User: The target is a putative DNA-binding ribbon-helix-helix protein from Sphingomonas, and the binder is a 76-residue minibinder.

Target: MTLEPPPGGFRGPVKRSITIAGHQTSISLEPVFWQALEAQAAARALPLSALVAAIDHARITKDDSPNLASAIRTWLFVERP

Starting design: SNLTPEQWADIRFEILEKFIKENPDAAEVMRDPLEAVKEKGFLVDKFIERLEELKKNTGDPVVKKNAEEILEILKN

The two are predicted to dock like this:
């Protein structure tokens, strides 16, 4: 069975360049995740890049480190502010 | 401000619901986050309840397929 997209189309990932620890990093996230991430940065009074850097730092210290986009999605679902 | 665990679960489910409406492959994109939700038991029952309700009430086949697949991940 072939699924049809909604009238406005599906919302695939959007690529953005974020500076982390002095390096430009490309991140692809779906719009709903960009919106949620920006809301969290605003709630914490942080630039978006600072929040991403904190998530990336926490990701690197784990044995089982997923890619950064997946780490951001996971953080949004399981971490408290 | 300080949110209760239930309020955080509600906010997280709203993100999930929007994502599954917009993305036909949502279950696979969300596999890692959903496995992490299973490890934090306070969320899993809430998500299952909300997803069963969404699956029952939706007329959108994309939403229904995504909800079924995500429920399978959460219930295994």
């Amino acid at each position: 069975m072939t699924l049809e997209p909604p009238p406005g189309g599906f919302r695939g990932p959007v690529k953005r360049s974020i500076t982390i620890a002095g390096h430009q990093t490309s991140i692809s996230l779906e719009p709903v995740f960009w919106q949620a991430l920006e809301a969290q940065a605003a709630a914490r009074a942080l630039p978006l890049s600072a929040l991403v850097a904190a998530i990336d730092h926490a990701r690197i210290t784990k044995d089982d480190s997923p890619n950064l986009a997946s780490a951001i999605r996971t953080w949004l679902f399981v971490e408290r502010p | 401000s300080n949110l209760t665990p239930e309020q955080w679960a509600d906010i997280r489910f709203e993100i999930l619901e929007k994502f599954i409406k917009e993305n036909p492959d949502a279950a696979e994109v969300m596999r890692d986050p959903l496995e992490a939700v299973k490890e934090k038991g306070f969320l899993v029952d809430k998500f299952i309840e909300r997803l069963e309700e969404l699956k029952k009430n939706t007329g959108d086949p994309v939403v229904k397929k995504n909800a079924e697949e995500i429920l399978e991940i959460l219930k295994n």

How does this design sit on the target?

Advisor: It uses mainly its first two helices. Binder I15, L16, M30, P33 and V37, with F47 from helix 3, gather around target F77, while binder F19 lies against target E30, V32 and F33. Hydrogen bonds join binder R12 to the backbone around target F77, binder D32 to target S70, and the backbone of binder E22 to that of target R11.

All structures and effects on binding here are computed, not measured. Each variant is built on the best design so far, the incumbent, and compared with it.

User: What do K18E and K40N do?

Advisor: Predicted binding is reduced, so the starting design stays. In helix 1, E18 touches target V32 just as the lysine does. In helix 2, the shorter N40 gives up the lysine's contact with target V78. That loss may be the cost, though the pair also makes the binder more negative.

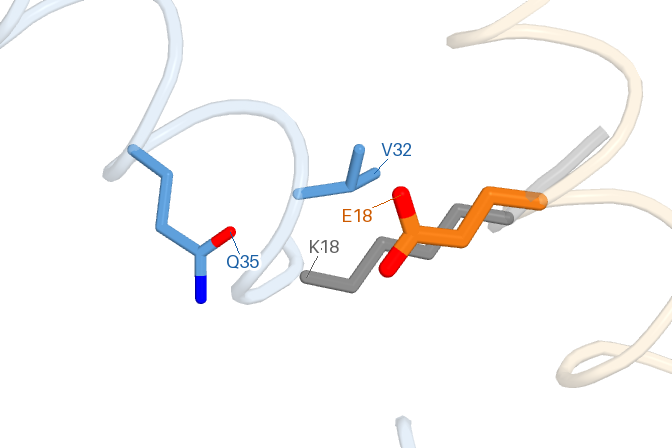
K18E beside target V32 and Q35, with the old side chain gray, the new one orange and target residues blue. In every panel, a dashed line is a polar contact in that particular model; only those that persist from model to model count as bonds in the text.

User: And E22D with P33E?

Advisor: Predicted binding is greatly reduced, and both are dropped. The variant has no reliable placement on the target. In the incumbent, P33 in helix 2 nestles against target R73, T74 and F77, and a charged glutamate plausibly suits that aromatic ring poorly. Shortening binder E22, beside target R11, could also contribute.

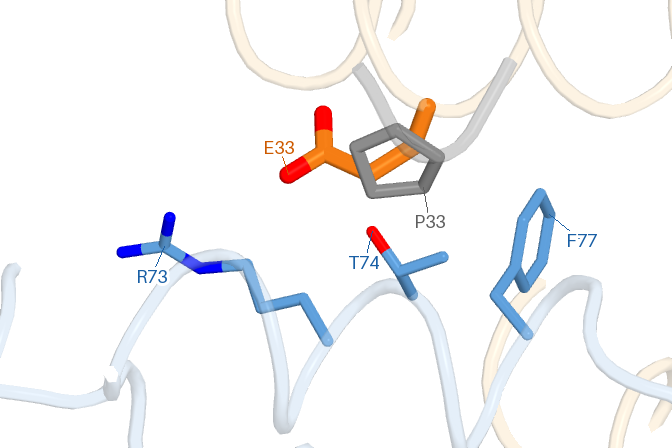
P33E with target R73, T74 and F77.

User: What about F19V and V29I?

Advisor: Predicted binding is improved, making this the incumbent. The smaller V19 in helix 1 keeps target F33 but leaves target E30 and V32. In helix 2, position 29 trades target R73 for target E30, and binder R12 loses its hydrogen bond to target L76. Isoleucine may use room that the ring vacates, but neither edit can be credited alone.

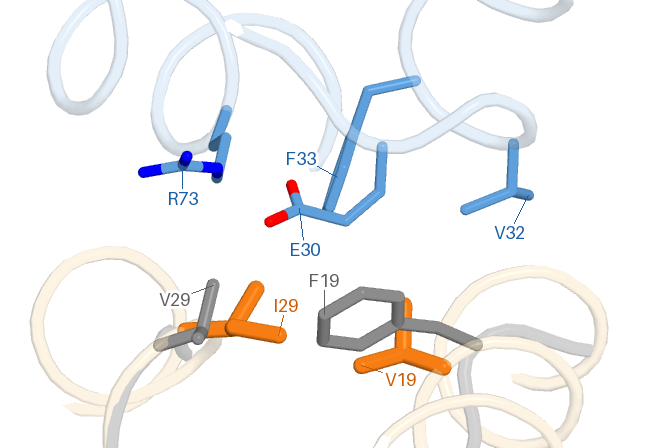
F19V and V29I among target E30, V32, F33 and R73.

User: How do R12Y and N23Y fare?

Advisor: They leave predicted binding sharply reduced and are discarded. No trustworthy bound structure emerges. In the incumbent, R12 hydrogen-bonds to the backbone of target F77 and E79, whereas loop residue N23 only grazes the target around R11. Tyrosine cannot reproduce arginine's spread of hydrogen-bond donors, so R12Y is the likelier cause.

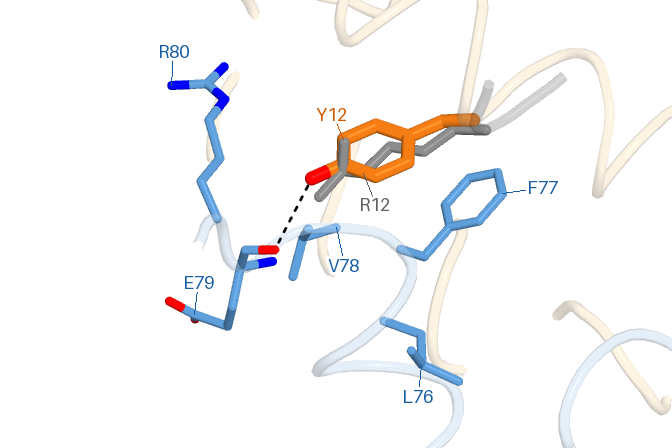
R12Y alongside target L76 through R80.

User: What happens with V37A alone?

Advisor: Predicted binding is improved, and A37 is carried forward. This helix 2 position touches target F77 with either side chain, while binder I15 loses its contact with that ring. The gain belongs to this edit, but the contacts do not explain it.

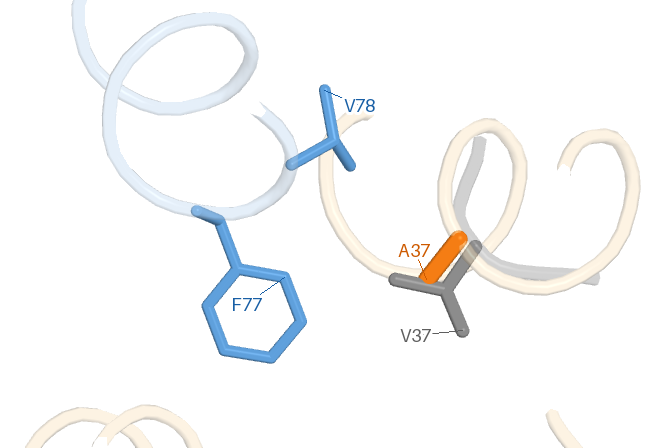
V37A next to target F77 and V78.

User: And L54R with D60N?

Advisor: Predicted binding is essentially unchanged, so the incumbent stands. Position 54 in helix 3 has no lasting contact with the target as leucine or arginine, and loop residue 60 gains only a faint brush with target P6. Both seem too peripheral to matter much.

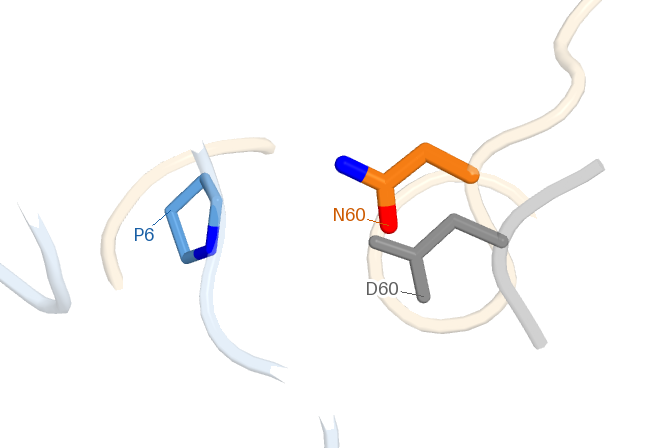
D60N near target P6, with the old binder laid onto the new pose.

User: What does L16F do?

Advisor: With this edit predicted binding is reduced, and it is not kept. Leucine in helix 1 only skims target F77, whereas phenylalanine rests against it. Binder A36 gains contact with target V78, but binder M30 loses target F33. The added ring may disturb neighbouring packing by more than its own contact is worth.

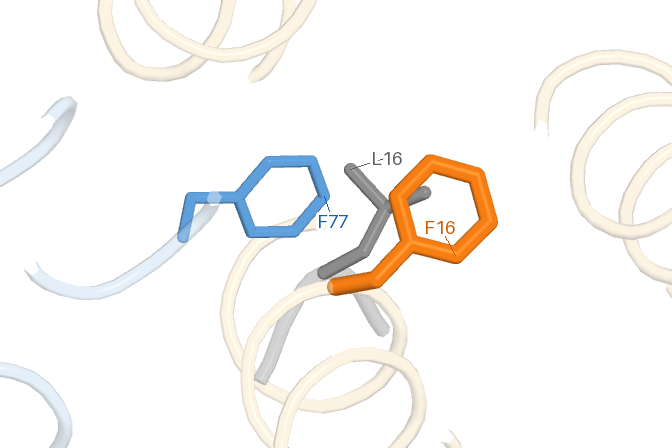
L16F beside target F77.

User: How about M30I and A36F?

Advisor: Predicted binding is heavily reduced, so neither is retained. I30 meets target F33 and F77 as methionine does, and F36 presses on target T74 and V78, which alanine hardly reaches. Further along helix 2, A37 loses target F77 and K40 loses target V78. The bulky ring may prop the helix away, or the branched isoleucine may fit poorly.

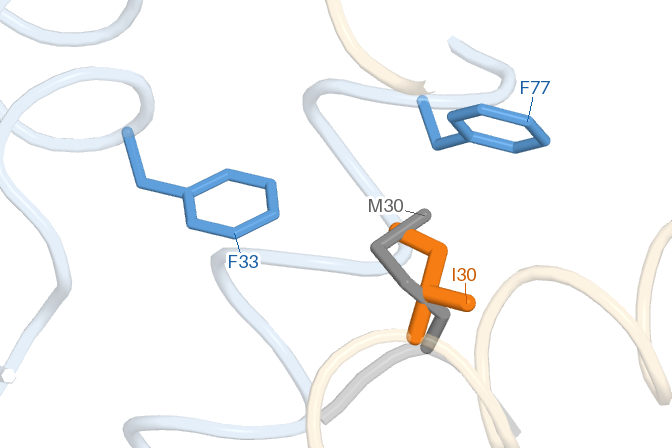
M30I with target F33 and F77.

User: What about A37W?

Advisor: Predicted binding is about unchanged, and alanine stays. Tryptophan keeps the contact with target F77 and extends to target V78, while binder I15 regains target F77. Since a very large side chain does about as well as alanine, the earlier gain over valine is unlikely to be simply a matter of size.

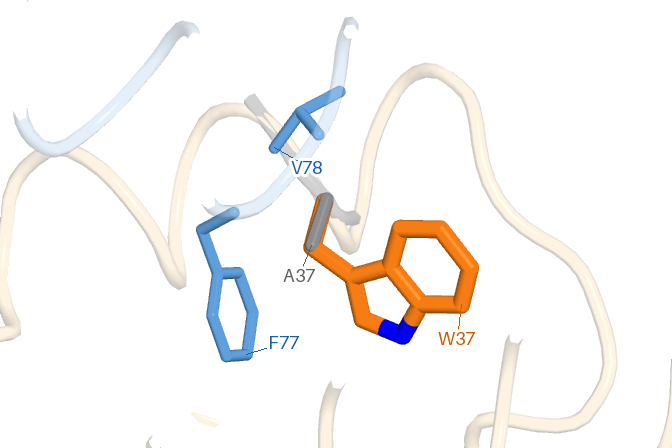
A37W next to target F77 and V78.

User: And W8F together with L34Y?

Advisor: The pair is set aside because predicted binding is reduced. In helix 1, F8 keeps tryptophan's contact with target P81 and adds target R80. In helix 2, Y34 touches target F77 as leucine does, but binder M30 parts from target F33. The same loss accompanies L16F, hinting that a ring at either 16 or 34 unsettles nearby packing.

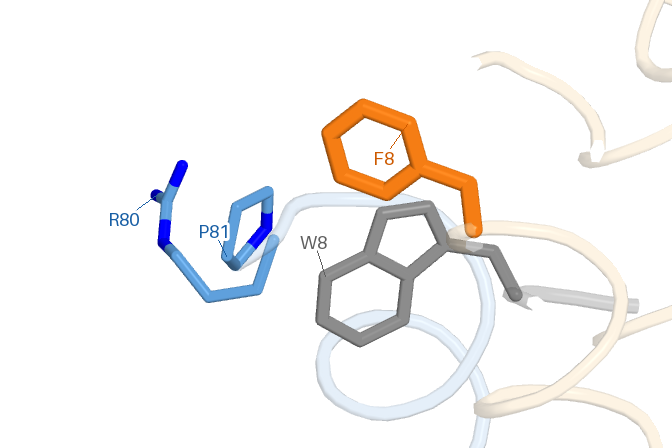
W8F near target R80 and P81.

User: What comes of L16A and F42V?

Advisor: Predicted binding is improved, and both edits join the incumbent. Neither smaller side chain holds a contact: position 16 gives up its light touch on target F77, and loop position 42 leaves target V78. However, binder I15 and L43 now lie against target F77, and binder K40 forms a salt bridge with target E79. Binder R12 loses its bond to target E79, and binder I15 leaves target V32. The trimming may let neighbouring residues settle more favourably.

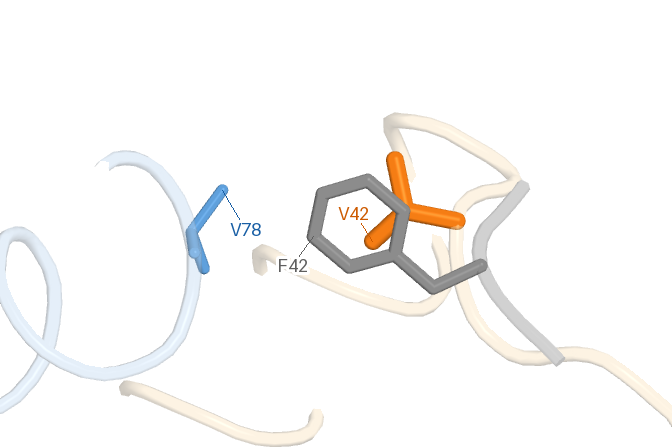
F42V beside target V78.

User: How does M30L fare?

Advisor: Predicted binding is reduced, so methionine remains. Both side chains touch target F77, but the hydrogen bond from binder D32 to target S70 disappears. Binder R12 moves a backbone bond from target V78 to L76, and binder W8 shifts from target R80 to Q40. Leucine's branched shape perhaps seats the binder differently from flexible, unbranched methionine.

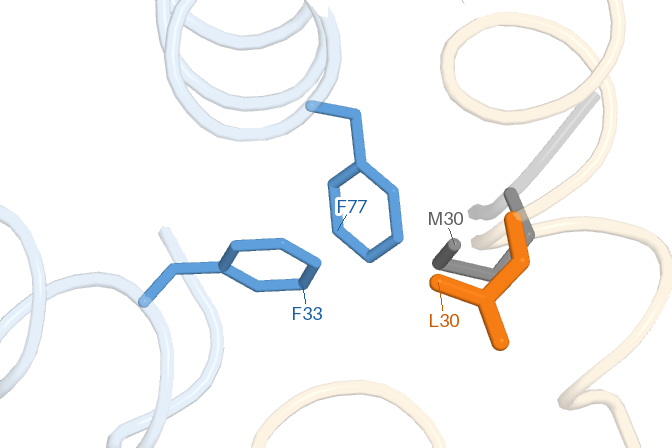
M30L with target F33 and F77.

User: What about E22H and M30R?

Advisor: Here predicted binding is greatly reduced, and the incumbent holds. With no dependable pose, the new contacts are unknown. Arginine would put a charge where methionine makes nonpolar contact with target F77, a plausible penalty. Binder E22 bonds to target R11 through its backbone, which histidine could in principle preserve.

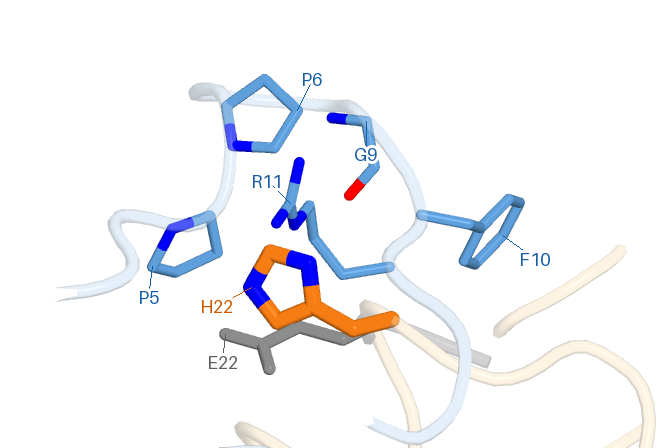
E22H near target P5, P6, G9, F10 and R11, with the variant laid onto the earlier design's pose.

User: And K65R with L71I?

Advisor: These leave predicted binding effectively unchanged and are not adopted. Both are conservative swaps in helix 4, and neither position engages the target consistently before or after.

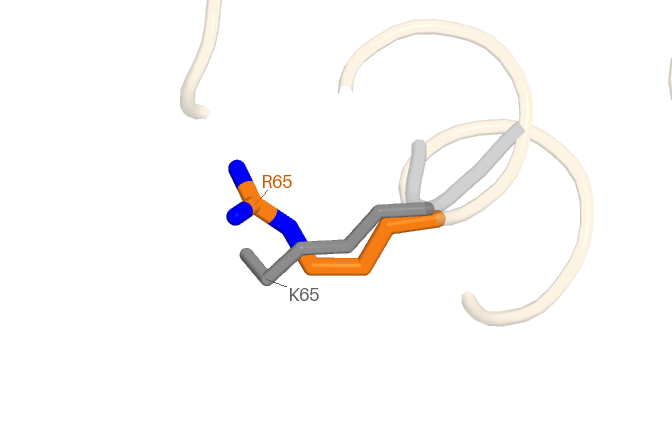
K65R, with no target residue close enough to be drawn.

User: What do R12K and K40T do?

Advisor: Predicted binding is reduced, and both are dropped. K12 still touches target F77 and bonds to the backbone there, now at target L76, F77 and E79. T40 loses both the packing against target V78 and the salt bridge to target E79. Among other shifts, binder I15 moves from target F77 to V32. Losing the long, positive K40 is a reasonable suspect, as with K40N, but neither variant isolates it.

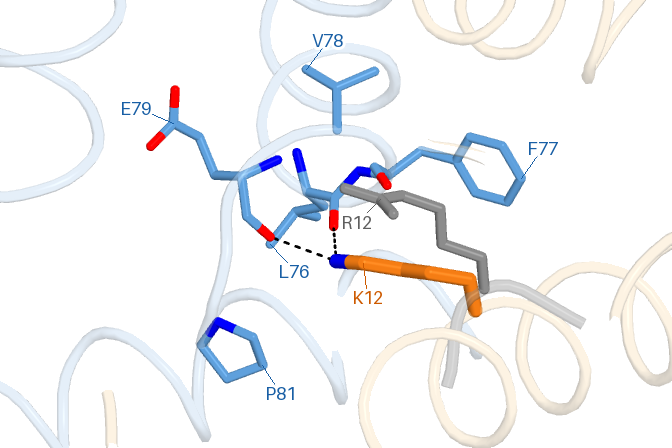
R12K among target L76, F77, V78, E79 and P81.

User: How about W8F with E22Y?

Advisor: Predicted binding comes out roughly unchanged, so the incumbent stays. F8 lies along target V78, E79 and R80, where tryptophan covers target R80 and P81. Y22 preserves the backbone bond to target R11 and adds packing against target P6 and R11. This tolerance points toward L34Y, P33E and M30R in the earlier pairs, though only indirectly.

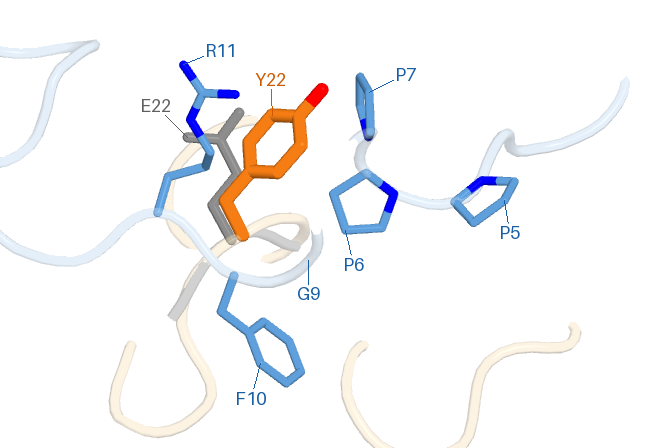
E22Y near target P5, P6, P7, G9, F10 and R11.

User: And I15V with K18E?

Advisor: Predicted binding is about unchanged, and neither is taken up. In helix 1, V15 keeps isoleucine's contacts with target F33 and F77 and adds target V32, while binder L43 loses target F77. Position 18 touches target V32 with either charge, which suggests that K40N is the costlier edit in the first variant.

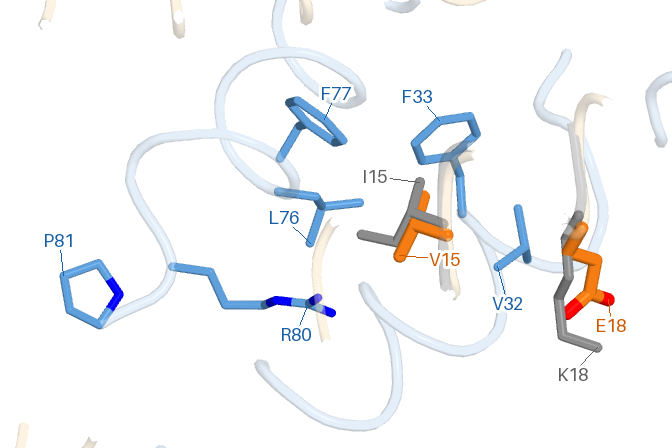
I15V and K18E with target V32, F33, L76, F77, R80 and P81.

User: Which design is best overall?

Advisor: It is the incumbent carrying L16A, F19V, V29I, V37A and F42V. Its predicted binding is greatly improved over the start, and its interface is modelled with confidence.

Final design: SNLTPEQWADIRFEIAEKVIKENPDAAEIMRDPLEAAKEKGVLVDKFIERLEELKKNTGDPVVKKNAEEILEILKN

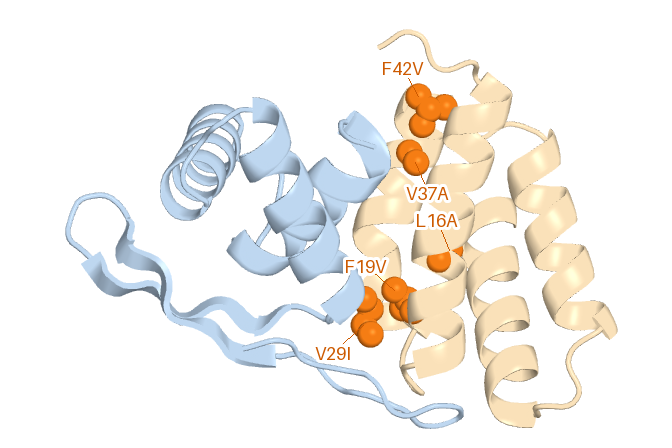
The whole final complex, with the target pale blue, the binder pale orange and side chains that differ from the start as orange spheres.

User: What does this target want from a binder?

Advisor: The predictions favor a nonpolar cradle for target F77, made of binder I15, M30, P33, L34, A37, L43 and F47, with binder I15, V19 and I29 covering target F33. Methionine is preferred to leucine at binder position 30, and alanine to valine at 37, where tryptophan also fits. Smaller side chains at 16, 19 and 42 are favored, though each arrives as part of a pair.

Around that core, the predictions favor keeping binder R12 to bond with the target backbone, binder D32 for target S70, and a long, positive binder K40 for target V78 and E79. Binder position 22 appears to work mainly through its backbone, and 8, 15 and 18 allow some variation.

They argue against phenylalanine at binder position 16 and, on the evidence of paired edits, against charges at 30 or 33, aromatic rings at 12, 34 or 36, and short polar side chains at 40. More contact from a single side chain is no guarantee of better predicted binding, since its neighbours must still fit around target F77.